# Side-chain choices in a minibinder for a DUF3293 protein

Target, a DUF3293 domain-containing protein from Castellaniella: MMPGGHPLDAAYRAAHYRIETAPPLILRIGQTHPALAARFPHGGVFLTACNPRSRRLRPAANARRMRALCRAVERAGHAWLPGRGLDPHGSWPDEPSLWVPGLPLESGLRLARRFDQNALVWCGPDTVARLVWTGPSPTAQARHIC

Starting minibinder, 77 residues: MYAEAIFHYYIALPGMSFEEAYRVSKGLVDRAKKENASQEIREDVLFFLRWVYQFAKHQGNEEGARRMAELIAEFLK

This is the structural model for those sequences.
Amino acid sequence: MMPGGHPLDAAYRAAHYRIETAPPLILRIGQTHPALAARFPHGGVFLTACNPRSRRLRPAANARRMRALCRAVERAGHAWLPGRGLDPHGSWPDEPSLWVPGLPLESGLRLARRFDQNALVWCGPDTVARLVWTGPSPTAQARHIC
Amino acid sequence: MYAEAIFHYYIALPGMSFEEAYRVSKGLVDRAKKENASQEIREDVLFFLRWVYQFAKHQGNEEGARRMAELIAEFLK
């Protein structure tokens, strides 16, 4: 999906953020995830390098961006798990993503900015999945909404 | 092009059995060797192998993860 001028927040909040464990862990913005805490007690960050600024790229470009993201995560000393962003309505294709256990929020934001992403999903100790914007928000008041 | 096919495999991977994923992985390795693929293409293939490795590992398929580690080691020789 290519949101043109409407709030990106709604699309990102509607998405499912799946960590490819058995069973999969599905993160939903604003919900608690006790199963996540059981497996990943230090939380983490869910992010992608695909489709920067929500612009669809060719498959080859996205694959190489994901490779670069994985390398950057590893250079920062973190493991990663496969994940994928899903549109429950089928309006946009699944998006390869990473779950990075224990990655600090600020480190996640630096990576997301490096790969020109609008947002990431962060889970802190309270297991609540939060949408965090990487840069200056659209003209909406980002300080009140994230 | 390898990278384009690999991206589609990332999308398809959760619906594949491990044996299907292994067959795809082995096929990419064999083709890259046969065609004397460029370093860039070899790196694309390697990243996919590591993705399948991580997928198997975190699905609890320890034997699959071991087989992927062996394939990765073979590809790096």

The site combines a largely nonpolar surface, including target M66, W80, P82, P96 and L98, with a positively charged stretch formed by target R64, R67 and R71. Binder helix 1 lies across target P59, P96 and R84. Binder helix 3 runs from the charged stretch, past target W80, to the target loop at E20 and T21.

Every structure and binding outcome here comes from prediction rather than measurement. Each step makes one substitution in the incumbent, the best binder so far, and is judged against it.

## Helix 1 and positions off the contact surface

Step 1. What does I to W at position 11 do?

Result: Predicted affinity is much lower, and the starting design remains the incumbent. Binder I11 rests against target D94 and P96, while its backbone hydrogen-bonds to target R84. Tryptophan keeps the bond and the P96 contact but loses D94, and binder E4, E43 and D44 lose packing too. The bulky ring may disturb how both helices sit.

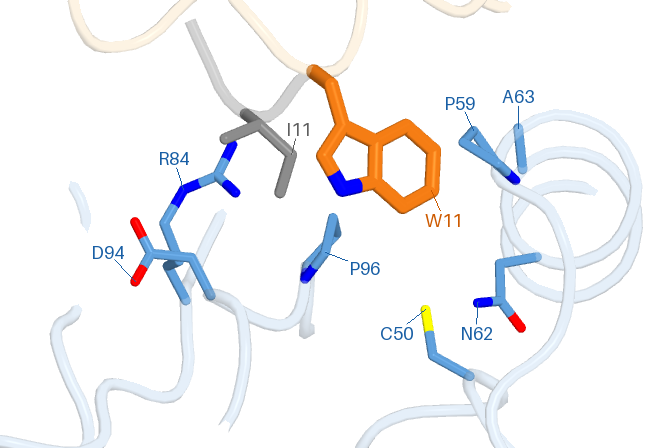
I to W at position 11, with the old side chain gray, the new one orange and target residues, including R84, D94 and P96, blue. Dashes in these pictures mark polar contacts in a single prediction; the text goes by what most predictions agree on, which may be fewer bonds.

Step 2. How does V to A at position 29, in helix 2, fare?

Result: Predicted affinity is higher, so A29 is carried forward. Neither residue keeps up any contact with the target, and binder E40 loses its salt bridge to target R67. The contacts do not explain the gain, though a smaller side chain might let the binder's helices settle differently.

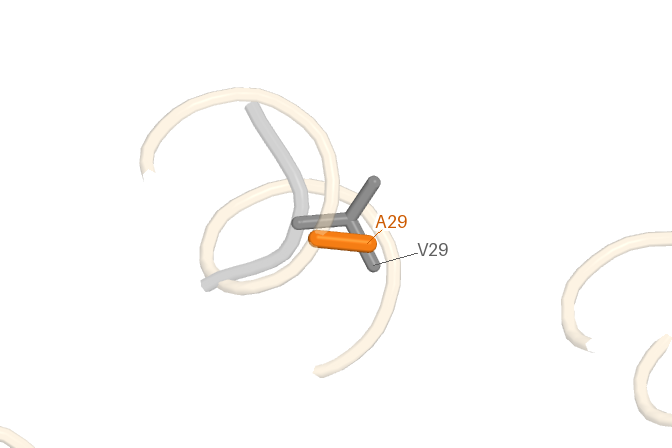
V to A at position 29, with no target residue near enough to be drawn.

Step 3. What follows from A to E at position 56, in helix 3?

Result: Predicted affinity is essentially unchanged, and the incumbent keeps A56. Neither alanine nor glutamate engages the target steadily. Binder P14 slips off target R84 and binder F55 off target P82, at no apparent cost.

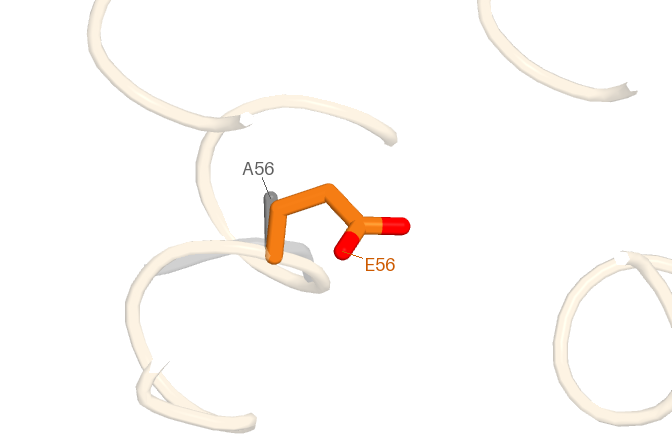
A to E at position 56, with no target residue close enough to appear.

Step 4. What happens with I to P at position 11?

Result: The variant has far lower predicted affinity, so I11 stays. Proline only grazes target P59 and R84, giving up the backbone hydrogen bond and the packing on target D94 and P96. Binder A3, E4 and E43 also lose contacts. Proline lacks an amide hydrogen and may distort helix 1.

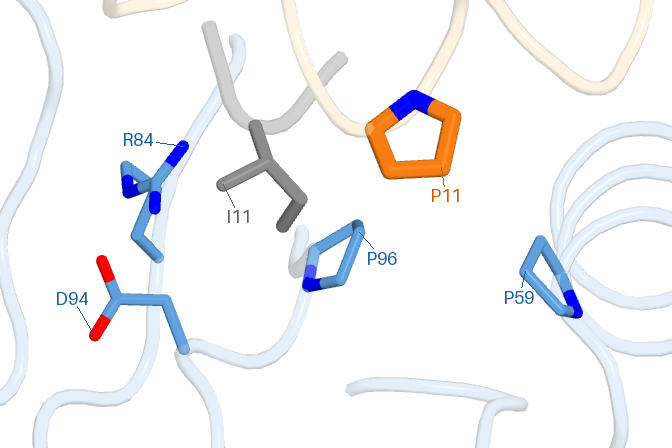
I to P at position 11, with target P59, R84, D94 and P96.

## Around the charged residues

Step 5. How does the design respond to P to K at position 14?

Result: Predicted affinity is lower, and P14 is retained. Both residues lean on target R84. Lysine adds a salt bridge to target D94, but also brings its positive charge close to that arginine. Repulsion may outweigh the new pairing, or proline's rigidity may matter here.

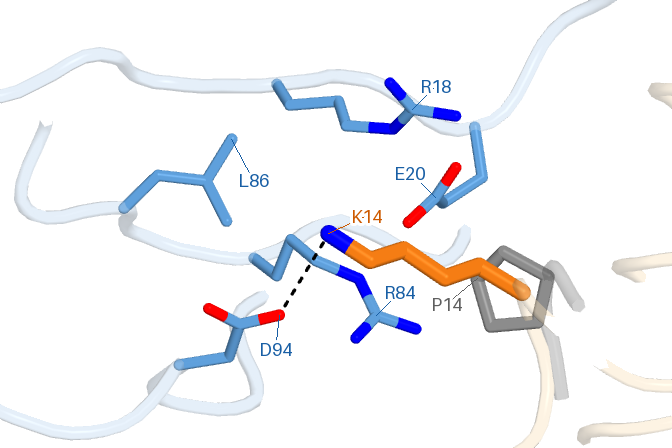
P to K at position 14, with target residues including R18, R84 and D94.

Step 6. What is the effect of E to I at position 4?

Result: Isoleucine gives much lower predicted affinity and is set aside. Binder E4, early in helix 1, lies against target P59, which isoleucine hardly reaches. A branched, nonpolar side chain may fit this spot poorly, although so small a contact change does not fully explain the drop.

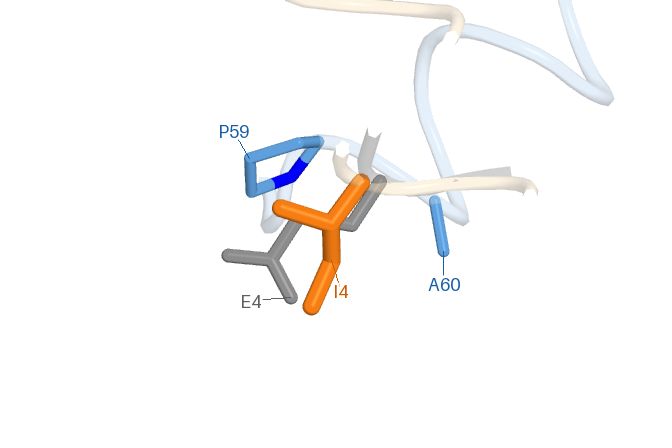
E to I at position 4, beside target P59 and A60.

Step 7. What comes of E to R at position 40, in helix 3?

Result: Predicted affinity is lower, so the incumbent keeps E40. Glutamate forms a salt bridge with target R64. Arginine still touches R64 but sets like charges together, and binder D44 stops packing there. A new hydrogen bond from binder H58 to target R39 apparently cannot offset the charge reversal.

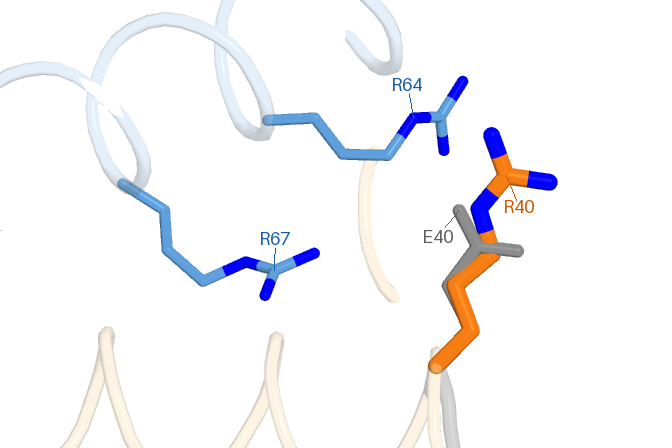
E to R at position 40, with target R64 and R67.

## The surfaces at target P59 and W80

Step 8. How does F to H at position 7 compare?

Result: With histidine, predicted affinity is lower, and F7 stays. Phenylalanine nestles among target C50, P59, N62, A63 and P96. Histidine loses C50 and A63, suggesting that a smaller, more polar ring fills this mostly nonpolar patch less well.

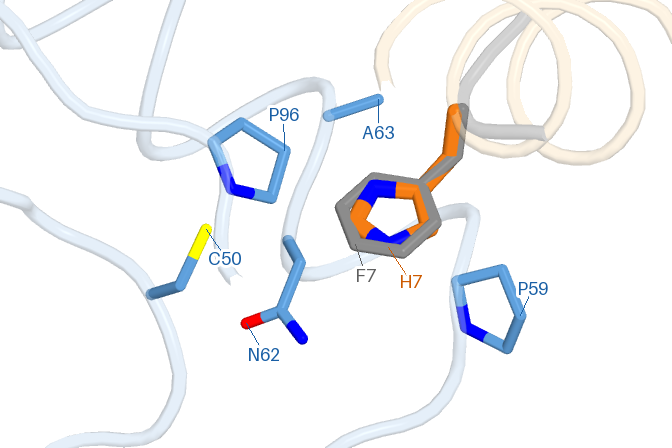
F to H at position 7, among target C50, P59, N62, A63 and P96.

Step 9. What does Q to Y at position 54 bring?

Result: Predicted affinity is far lower, leaving Q54 in place. Both side chains lie against target W80 and P82, and the variant even adds a contact between binder A3 and target R64. These contacts leave the loss unexplained.

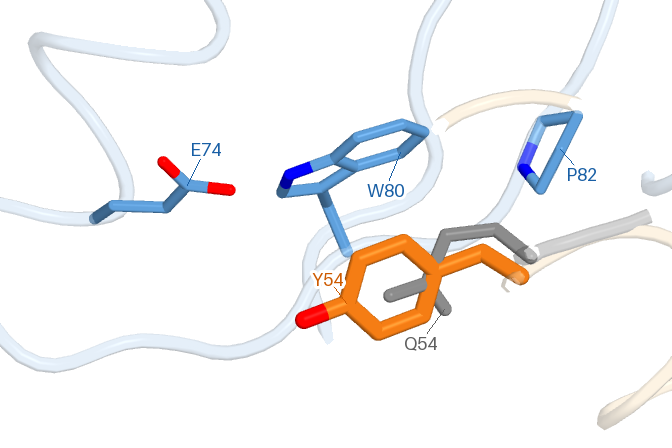
Q to Y at position 54, with target E74, W80 and P82.

Step 10. What about F to N at position 7?

Result: This substitution makes predicted affinity much lower and is not kept. Of phenylalanine's partners, asparagine holds only target P59. Binder E4 also loses target P59, and binder Y10 loses target A63. Together with histidine, this suggests that the penalty grows as nonpolar ring surface is removed.

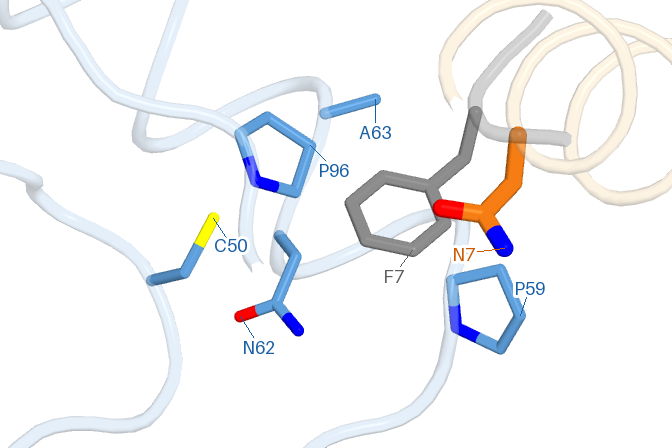
F to N at position 7, with target C50, P59, N62, A63 and P96.

Step 11. Where does E to K at position 4 lead?

Result: Predicted affinity is lower, and E4 remains. Lysine preserves the contact with target P59, which may be why it costs less than isoleucine. The contacts do not show why glutamate does better still, but negative charge plausibly suits an arginine-rich site.

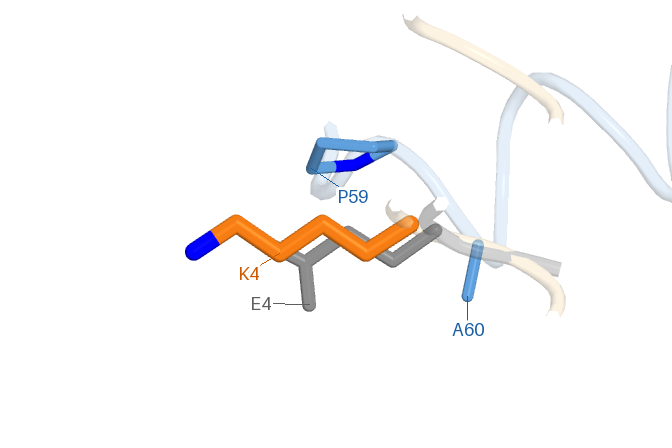
E to K at position 4, beside target P59 and A60.

## Along helix 3

Step 12. What happens with Q to Y at position 59?

Result: Predicted affinity is much lower, so Q59 is retained. Glutamine hydrogen-bonds to the backbone of target E20 and T21 and touches target A22. Tyrosine packs along this loop and hydrogen-bonds to E20, while binder H58 gains a backbone bond with A22. The new arrangement seems a poor replacement for the amide's specific pairing with the loop backbone.

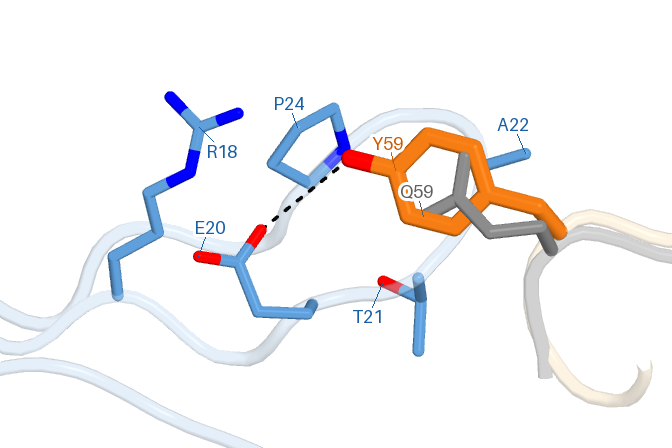
Q to Y at position 59, with target residues including E20, T21 and A22.

Step 13. How does E to Q at position 43 fare?

Result: Predicted affinity is about the same, and the incumbent keeps E43. Salt bridges to target R67 and R71 give way to a hydrogen bond with R71, while packing on R67 persists. Binder F47 trades target M66 and W80 for R71. A neutral polar side chain appears sufficient at position 43.

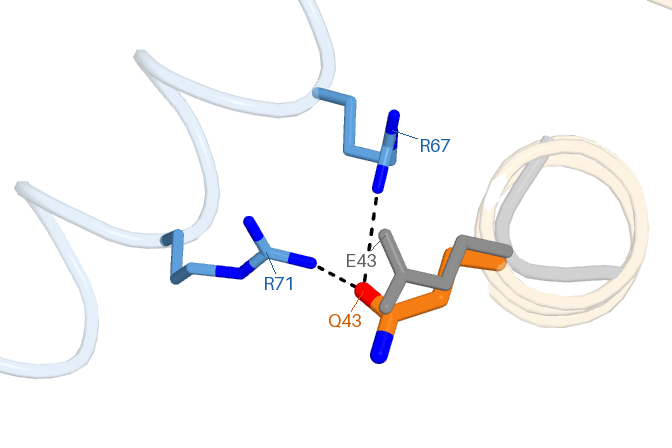
E to Q at position 43, with target R67 and R71.

Step 14. What is the effect of W to F at position 51?

Result: Far lower predicted affinity follows, and W51 stays. Tryptophan spans target M66, W80, P82 and L98. The phenylalanine variant cannot be placed reliably on the target, so its contacts are unknown. The larger double ring may be needed to cover this nonpolar patch.

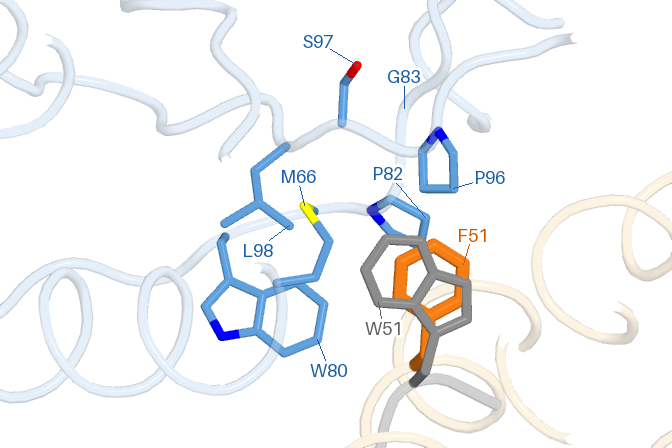
W to F at position 51, with target residues including M66, W80, P82 and L98.

## Beside the target helix from A60 to M66

Step 15. What does A to T at position 3 do?

Result: Predicted affinity holds roughly level, and A3 remains. Threonine keeps alanine's contact with target A60 and adds a hydrogen bond to target R64. That bond may bring little because both partners could otherwise bond to water.

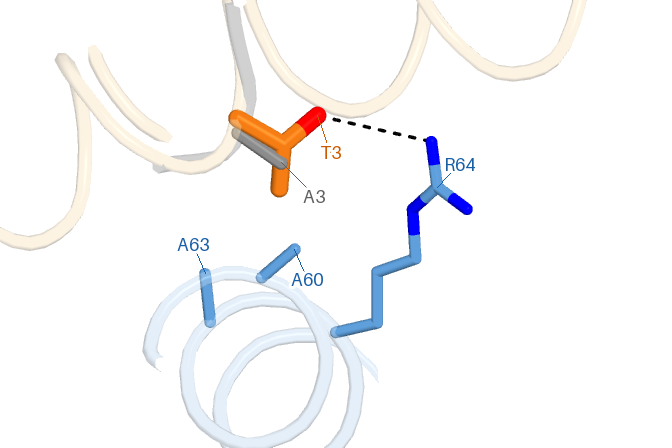
A to T at position 3, with target A60, A63 and R64.

Step 16. How does W to H at position 51 compare?

Result: Predicted affinity is much lower, so the incumbent is unchanged. Histidine reaches target W80 and P82 but loses target M66 and L98, and binder A3, E4 and I11 shed contacts as well. Both smaller rings fare badly, which points to tryptophan's size as important for seating the binder.

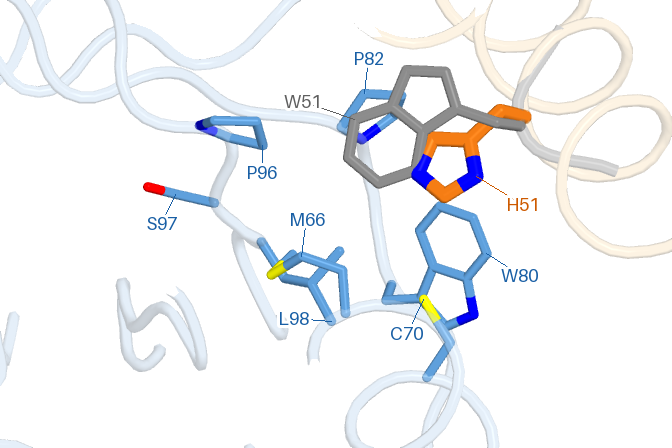
W to H at position 51, with target residues including M66, W80, P82 and L98.

Step 17. What comes of Y to M at position 10?

Result: Predicted affinity is higher, and this variant becomes the incumbent. Methionine keeps the contact with target P96 and the backbone hydrogen bond to target R84, while exchanging target A63 for M66. Binder W51 gains target P96, binder A3 gains target R64, and binder E40 recovers its salt bridge to target R67. Binder F47 and F55 lose target W80 and P82, respectively. A flexible, nonpolar chain may fit here more easily than tyrosine's rigid ring.

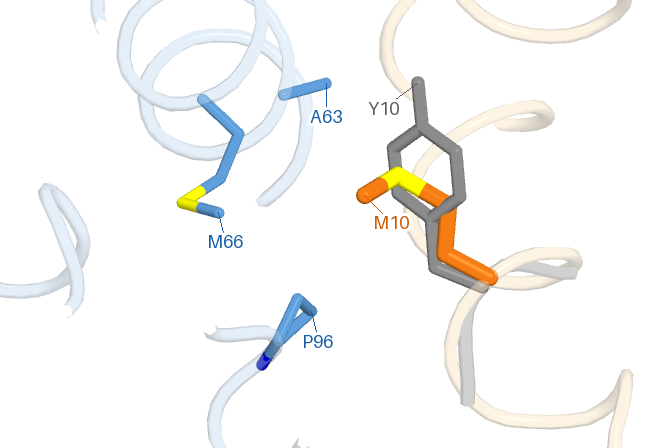
Y to M at position 10, with target A63, M66 and P96.

## The whole interface

The best design overall: MYAEAIFHYMIALPGMSFEEAYRVSKGLADRAKKENASQEIREDVLFFLRWVYQFAKHQGNEEGARRMAELIAEFLK

It carries V to A at position 29 and Y to M at position 10. Its predicted affinity is much higher than the starting design's, and its interface is modelled with confidence.

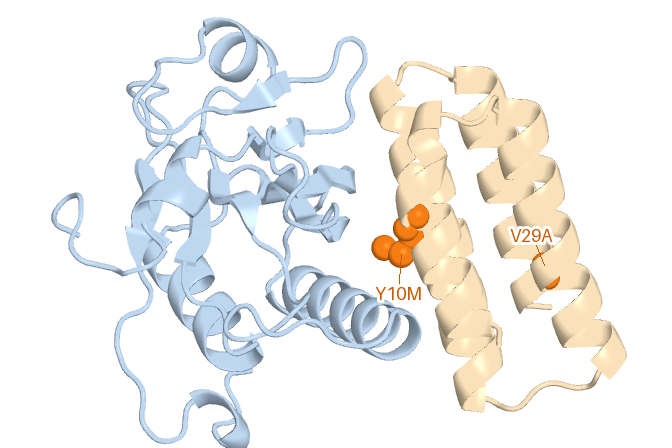
The whole final complex, with the target pale blue, the binder pale orange and the side chains that differ from the start as orange spheres.

The predictions favor a nonpolar center built on binder W51 and F7, with flexible methionine at position 10 and isoleucine at position 11. All four meet target P96. Binder F47 extends this surface over target M66 and C70, though no step tests it. Away from the interface, alanine is preferred to valine at position 29, for reasons the contacts do not reveal.

Around that center, the predictions favor binder E40 facing target R64 and R67, binder E4 beside target P59, binder Q54 against target W80 and P82, and binder Q59 bonding to the backbone of target E20 and T21. Binder D44 and R50 add salt bridges whose value is untested. Positions 3, 43 and 56 each tolerate the one alternative tried.

The predictions argue against smaller side chains at positions 7 and 51, tryptophan or proline at 11, tyrosine at 54 or 59, isoleucine at 4, and positive charge at 4, 14 or 40.